# Designing a nanobody against the RQC P-site tRNA stabilizing factor

A protein surface that mixes oily and polar groups poses a chemical problem. Methionine, leucine and proline are favorable to bury, but the charges, amides and backbone groups beside them need new partners if they lose their water. The site considered here, on the RQC P-site tRNA stabilizing factor from Eubacteriales, is such a surface.

The target sequence, which may be one domain of the protein: MRLDRWLKVSRLIRRRPIATNMCWGGRVKLNDVPAKPSAQVKVGDVIEVNYGRRLLRVQVEMVQESMPPQLAPMMYKVLYEHREPEPLEFYD

The starting nanobody (VHH): EVQLVESGGGVVQPGGSLRLSCVASRIITISDFMAWYRQTPGNQRDWLATINSAGITAYADSVKGRFTVSRDNAKNTVYLQMNSLRPEDTALYYCRDFLRDYWGQGTLVTVSS

Computed backbone of the complex, before any changes:
């Protein structure tokens, strides 16, 4: 399954075009290597998503073409999550 | 200590049916996310079906339309109804409590003529 589709089905990135753009932007790693949106995802793979102020690292549990939103969290196991604190308002 | 117990496996002819059960042993309540897997020798465990506490289900394409997962929270039990069984369904079948990452010991299903 394509990485951009897996990211959408798992609800880690809710819209397919956003997932595609994040892959091309180098914000998604597959097994610690920046990955193209067409990269193939397998069970056991480690996916890291950099949302900017949030970094999420997951291990793939399921590869399915569709999943109800309520079951999407079962498609992965969270290995690590980091969230930077929001900066106070700042004007330069 | 075994925390999930599968049962209901056996030998069945092609086209037959079996109902598997998975009971949480002791006082542990089954979690929100329960799943069934199967394994053949030399291969990884393959995901088959998932059910959450609200009864929302999902199936692998290989079993969709033939297998039905259900749960009885009062009995602390998850079921897998397997219909139209084929020789390719021969495997050791496991129940998993996803959030606790508990597995049973498995129940053997053999489909042969």
């Amino acid at each position: 399954m394509r990485l951009d589709r897996w990211l959408k089905v798992s609800r880690l990135i809710r819209r397919r075009p956003i997932a595609t753009n994040m892959c091309w932007g180098g914000r998604v790693k597959l097994n610690d290597v920046p990955a193209k949106p067409s990269a193939q995802v397998k069970v056991g793979d480690v996916i890291e998503v950099n949302y900017g102020r949030r970094l999420l690292r997951v291990q793939v549990e399921m590869v399915q073409e569709s999943m109800p939103p309520q079951l999407a969290p079962m498609m992965y196991k969270v290995l690590y999550e980091h969230r930077e604190p929001e900066p106070l308002e700042f004007y330069d | 200590e075994v925390q999930l117990v599968e049962s209901g496996g056996g030998v069945v002819q092609p086209g037959g049916s079996l109902r598997l059960s998975c009971v949480a042993s002791r006082i542990i309540t089954i979690s929100d996310f329960m799943a069934w897997y199967r394994q053949t020798p030399g291969n990884q465990r393959d995901w088959l079906a998932t059910i959450n506490s609200a009864g929302i289900t999902a199936y692998a394409d290989s079993v969709k339309g033939r297998f039905t997962v259900s749960r009885d929270n009062a009995k602390n039990t998850v079921y897998l109804q397997m219909n139209s069984l084929r020789p390719e369904d021969t495997a050791l079948y496991y129940c998993r409590d996803f959030l606790r990452d508990y597995w049973g010991q498995g129940t053997l299903v053999t489909v042969s003529s």

All structures and binding effects described here are computed predictions, not experimental findings. Residues are numbered sequentially along each chain, without an antibody numbering scheme. Each trial mutates the parent, meaning the best design so far, and is judged against it.

## CDR3 at the glutamate, CDR2 at the helix

In trial 1, grafting R96D onto the parent loosens its predicted grip on the target. Binder R96, in CDR3, forms a salt bridge with E61 in a target loop. Aspartate is shorter and negative, so it probably replaces attraction with repulsion. The variant cannot be placed reliably on the target and is set aside.

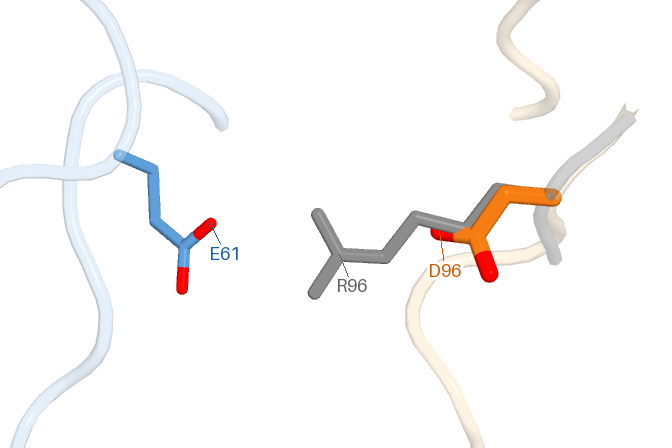
R96D laid onto the parent's pose, with the old side chain gray, the new one orange and target E61 blue. In every panel, a dashed line is a polar contact in that particular model; the text goes by what most predictions agree on, which may be fewer bonds.

Trial 2 is N52G, and its predicted consequence for complex formation is a loss. Binder N52, in CDR2, rests against L71 on the target's helix. Glycine removes that side chain and makes the backbone more flexible. Either could hurt, but the variant's pose is too uncertain to tell, and the parent stays.

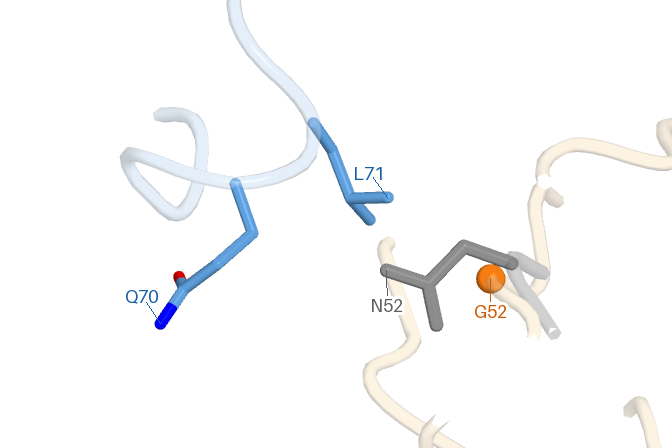
N52G beside target Q70 and L71.

In trial 3, the R96E variant's modelled grip is looser than before. Glutamate reaches farther than aspartate, yet it too offers a negative charge where arginine pairs with target E61, and no dependable pose emerges. Extra length apparently cannot make up for the reversed charge, so R96 remains.

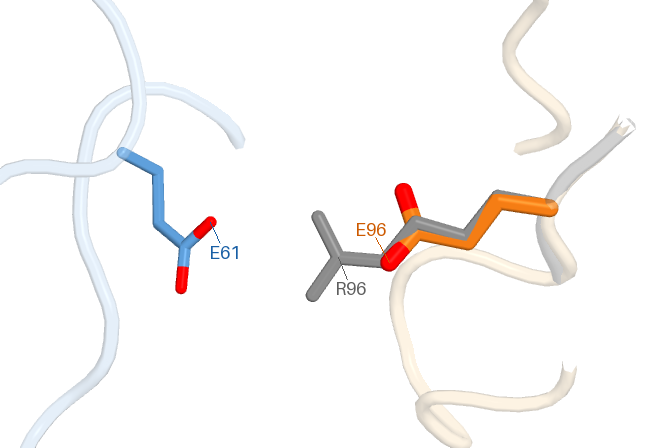
R96E laid onto the parent's pose, with target E61.

Trial 4 introduces T50W, which is predicted to loosen the parent's grip. Binder T50, in CDR2, sits against target L71 and M74. Tryptophan could suit such nonpolar partners chemically, but its ring system may be too large for the space. The variant has no well-defined placement and is dropped.

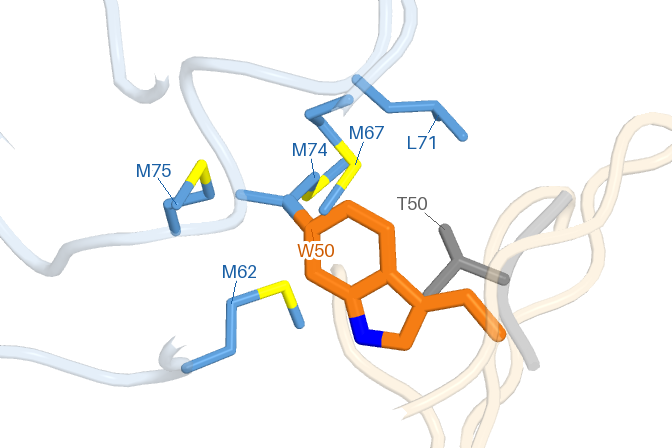
T50W among target M62, M67, L71, M74 and M75.

## The target helix and its flanks

Trial 5 combines A54E/F98R, and the computed consequence for complex formation is a gain. Binder position 54, in CDR2, makes no lasting target contact as either residue. In CDR3, F98 lies against target E61 and M74, whereas R98 keeps the M74 contact and hydrogen bonds to the backbone of target Y76. A nonpolar stem with a polar tip plausibly suits this spot, though neither mutation is tested alone. Both pass into the new parent.

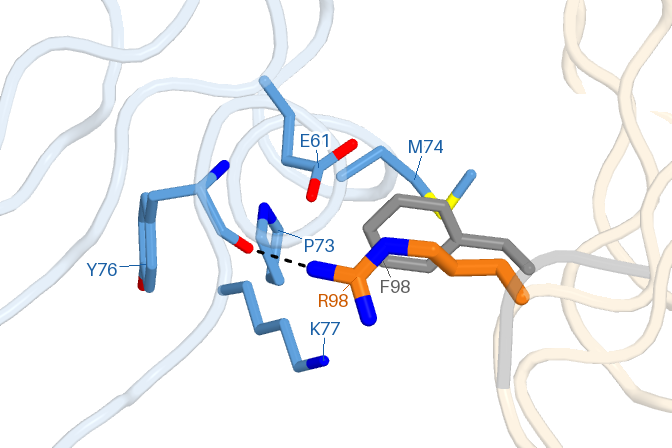
F98R with target E61, P73, M74, Y76 and K77.

In trial 6, the F33T/R98Q variant's predicted grip is far looser than before. In the parent, F33 of CDR1 covers target L71 and M74, while R98 reaches target M74 and Y76. Threonine offers much less nonpolar surface, and glutamine gives up charge and reach. No reliable pose results, and the blame cannot be divided. Neither mutation is kept.

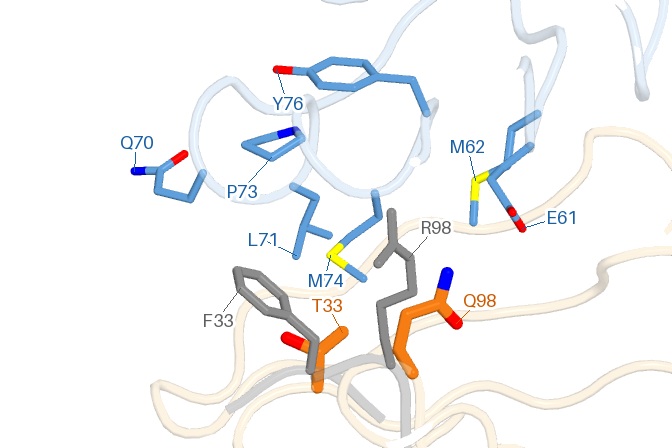
F33T/R98Q with target residues including E61, L71, M74 and Y76.

In trial 7, grafting T57F/A58D onto the parent greatly loosens its modelled grip. In CDR2, T57 only grazes target P68 and L71, while A58 nestles against target M67 and P68. A carboxylate may be costly to bury there, and phenylalanine may crowd the loop. With paired mutations and an unresolved pose, both ideas remain guesses. The parent stands.

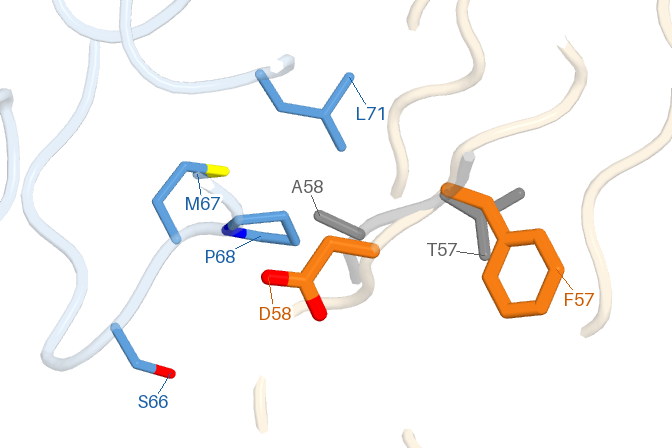
T57F/A58D near target S66, M67, P68 and L71.

Trial 8 is N52L, and the predicted result for complex formation is a large loss. Leucine looks like a natural partner for target L71, which binder N52 touches, yet the variant finds no convincing placement. Since glycine also does worse, asparagine may supply a particular shape or polarity that supports CDR2. It is retained.

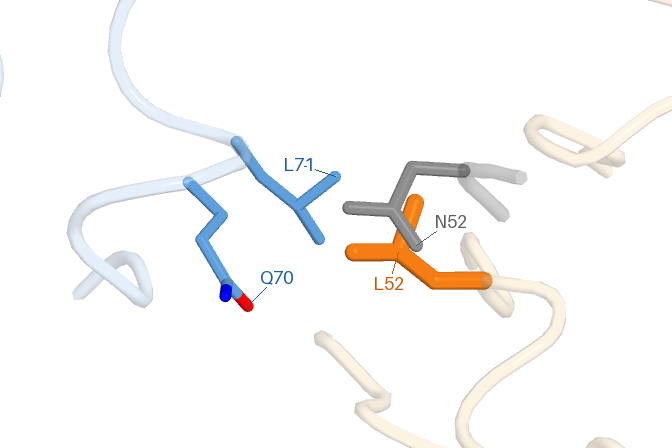
N52L beside target Q70 and L71.

In trial 9, the T57S variant's computed grip is about as tight as before. Serine keeps the hydroxyl, lacks a methyl group and brushes target P68 and L71 as lightly as threonine does. That methyl seems to matter little at the edge of the interface, and the parent keeps T57.

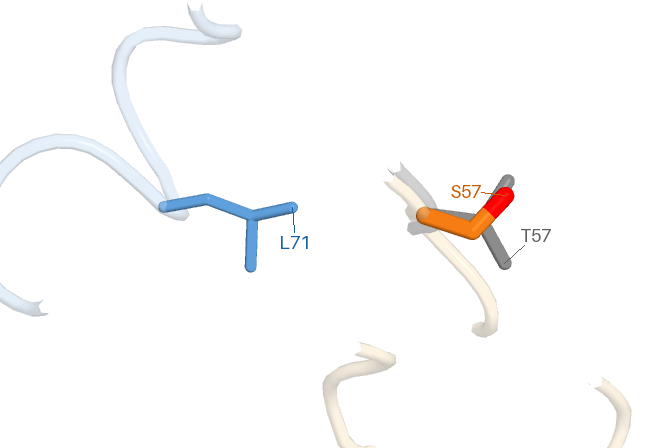
T57S next to target L71.

## The CDR1 loop

In trial 10, placing F33M in the parent leaves its predicted grip essentially unchanged. Methionine meets target L71 and M74 as phenylalanine does, and binder framework residue W47 gains contact with target M74. A flexible nonpolar chain can apparently stand in for the ring, but with no clear benefit it is not adopted.

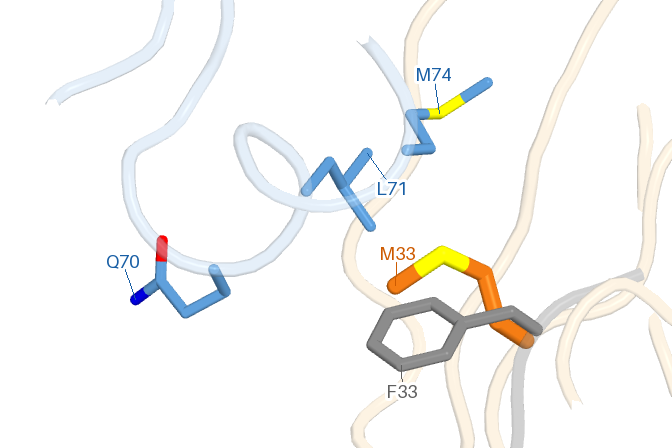
F33M with target Q70, L71 and M74.

Trial 11 is I30L, which makes no appreciable difference to modelled complex formation. Neither isoleucine nor leucine at this CDR1 position touches the target consistently. Moving a branch point on such a side chain probably changes little that the target encounters, and I30 stays.

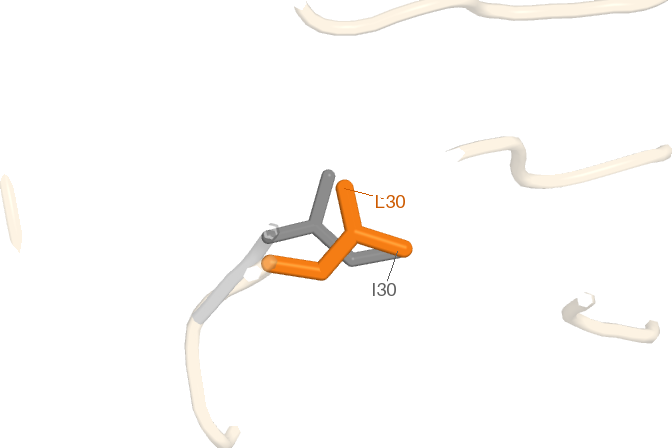
I30L, with no target residue close enough to be drawn.

## CDR3 and CDR2 around target M74

In trial 12, the R98K variant's predicted grip is tighter than before. Lysine preserves arginine's contact with target M74 and its hydrogen bond to the Y76 backbone. It adds a salt bridge to target E61 and a hydrogen bond to the backbone of target P73, a residue that binder F33 now also touches. Both side chains are positive, so the likely difference is geometry: the compact ammonium group may fit among these oxygens better than a broad guanidinium. K98 joins the parent.

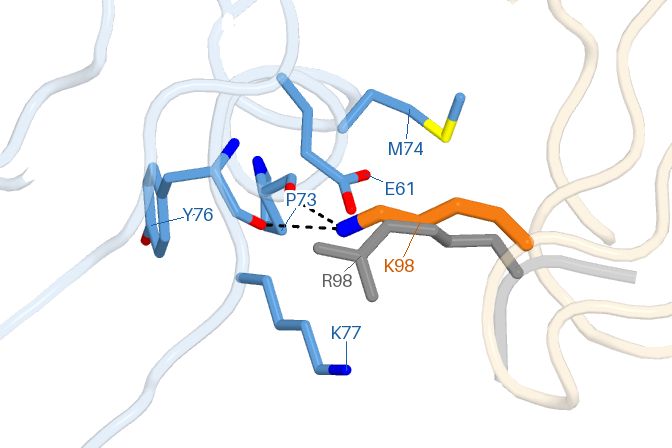
R98K with target E61, P73, M74, Y76 and K77.

In trial 13, grafting T50Q onto the parent sharply loosens its computed grip. Threonine fits against target L71 and M74, whereas glutamine would bring a longer chain and a polar amide into these oily surroundings. Crowding or unsatisfied hydrogen bonds could be responsible, although there is no trustworthy pose to inspect. The variant is discarded.

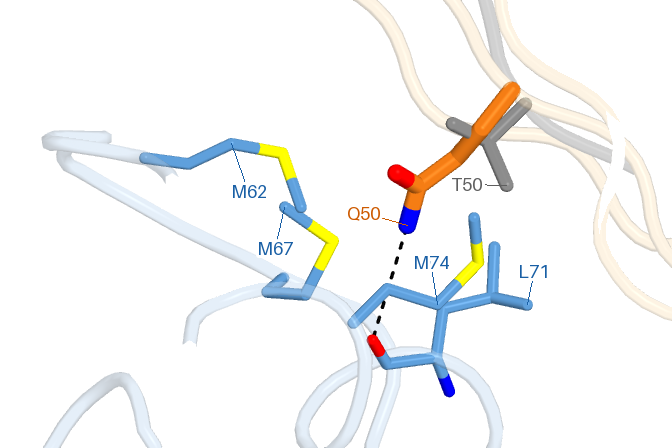
T50Q among target M62, M67, L71 and M74.

Trial 14 is T50P, and its predicted consequence for complex formation is a gain. The contacts of binder position 50 shift from target L71 and M74 to M62 and M74. Elsewhere, the backbone of binder Y59 and the binder's framework residue D61 form new hydrogen bonds with target Q64. Proline is compact, nonpolar and restricts the backbone, so it may seat this face of the nanobody more snugly. This variant becomes the parent.

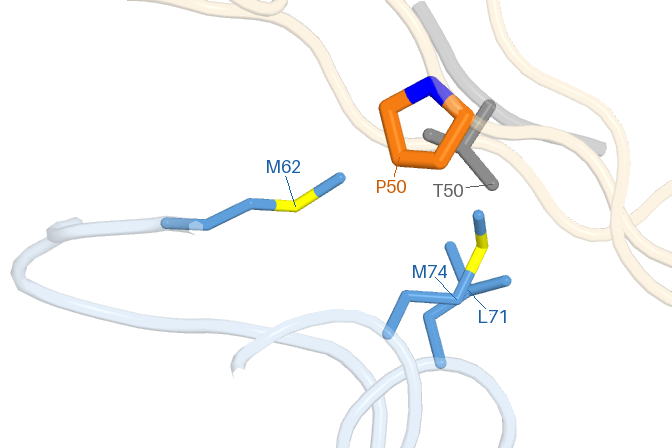
T50P with target M62, L71 and M74.

## Along the target loop and helix

In trial 15, the R96S variant's modelled grip is looser than before. The salt bridge to target E61 disappears, and serine makes no persistent contact in its place. Serine is neutral, so repulsion is not needed for a loss here. Together with the acidic variants, this suggests that the bridge itself contributes, and R96 is kept.

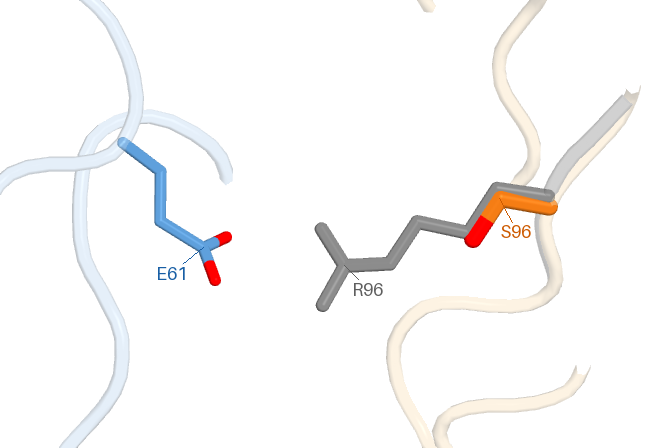
R96S with target E61.

In trial 16, adding F33L to the parent leaves its predicted grip about the same. Leucine retains contact with target P73 and M74 but gives up L71. Binder P50 also parts from target M62, and binder Y59 and D61 lose their hydrogen bonds to target Q64. The contacts do not explain why these losses cost so little. The parent keeps F33.

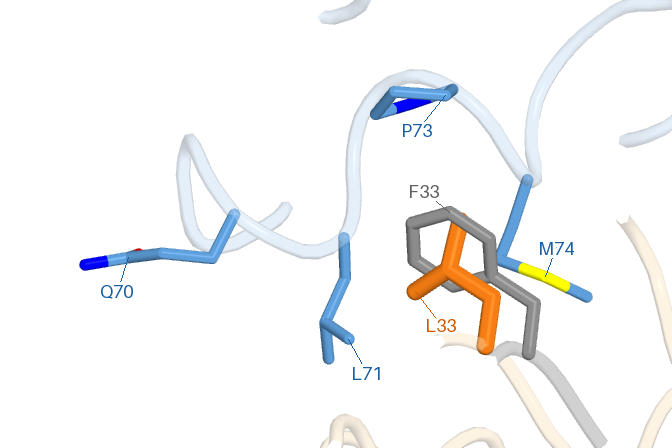
F33L with target Q70, L71, P73 and M74.

Trial 17 is P50V, and the computed effect on complex formation is a large loss. Valine touches target L71 and M74, as threonine does, in place of proline's M62 and M74. The hydrogen bonds from binder Y59 and D61 to target Q64 vanish too. F33L sheds the same bonds with little effect, so they cannot be the whole explanation. Proline's ring shape or backbone constraint may be what valine lacks, and P50 stays.

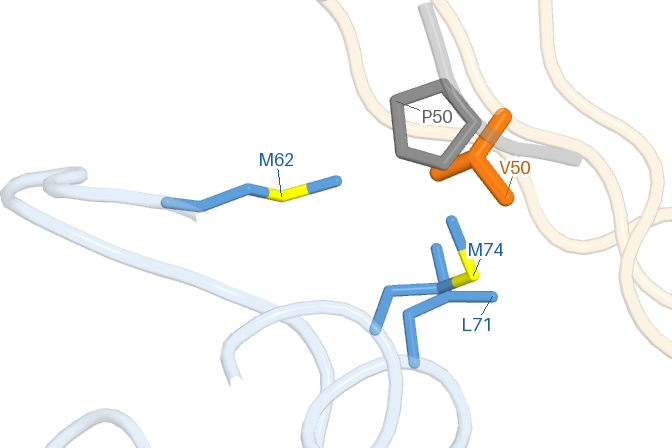
P50V with target M62, L71 and M74.

In trial 18, the Y59H variant's predicted grip is neither clearly tighter nor looser. This CDR2 position bonds to target Q64 through its backbone, and histidine preserves that bond, which probably explains the tolerance. Binder D61 loses its own bond to Q64 at no evident cost. The parent is unchanged.

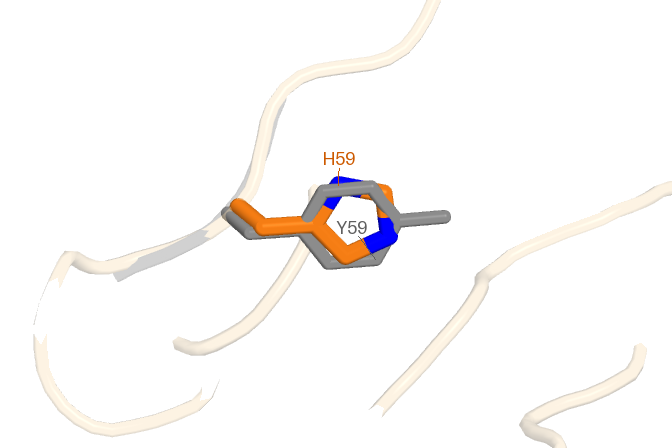
Y59H, with no target residue close enough to be drawn.

## The interface as a whole

The best design is the parent established in trial 14. It carries T50P/A54E/F98K and is predicted to bind far better than the starting nanobody, with a confidently modelled interface.

Its sequence: EVQLVESGGGVVQPGGSLRLSCVASRIITISDFMAWYRQTPGNQRDWLAPINSEGITAYADSVKGRFTVSRDNAKNTVYLQMNSLRPEDTALYYCRDKLRDYWGQGTLVTVSS

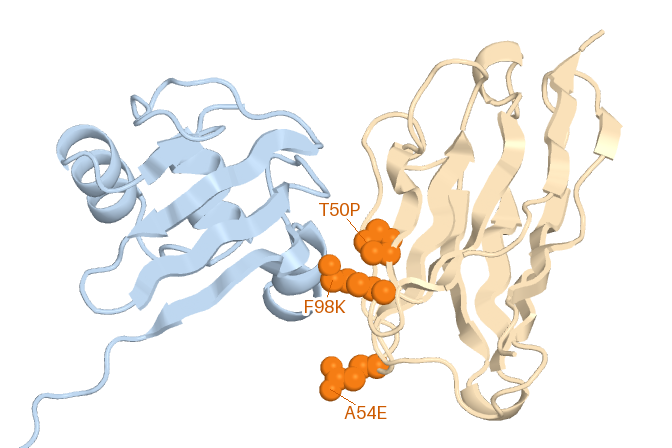
The whole final complex, with the target pale blue, the binder pale orange and the side chains of T50P/A54E/F98K as orange spheres.

The predictions favor positive side chains in CDR3 facing target E61. Arginine suits binder position 96, where acidic residues and serine do worse. Lysine is preferred at 98, where it reaches target E61, M74 and the backbone of P73 and Y76.

Over target M62, L71 and M74, they favor nonpolar surface of a suitable shape. Binder position 33 accepts phenylalanine, methionine or leucine, while position 50 prefers proline and fares poorly with tryptophan, glutamine or even valine. Position 52 does better as asparagine than as glycine or leucine. Binder W47, I56 and A58 complete the packing, though none is tested alone, and conservative mutations at 30, 57 and 59 change little.

The predictions also argue against the pairs tried at 33 and 98 (threonine with glutamine) and at 57 and 58 (phenylalanine with aspartate). Above all, they favor keeping the charge pairing and avoiding added bulk in CDR2 at positions 50 and 52, however oily the facing residues look.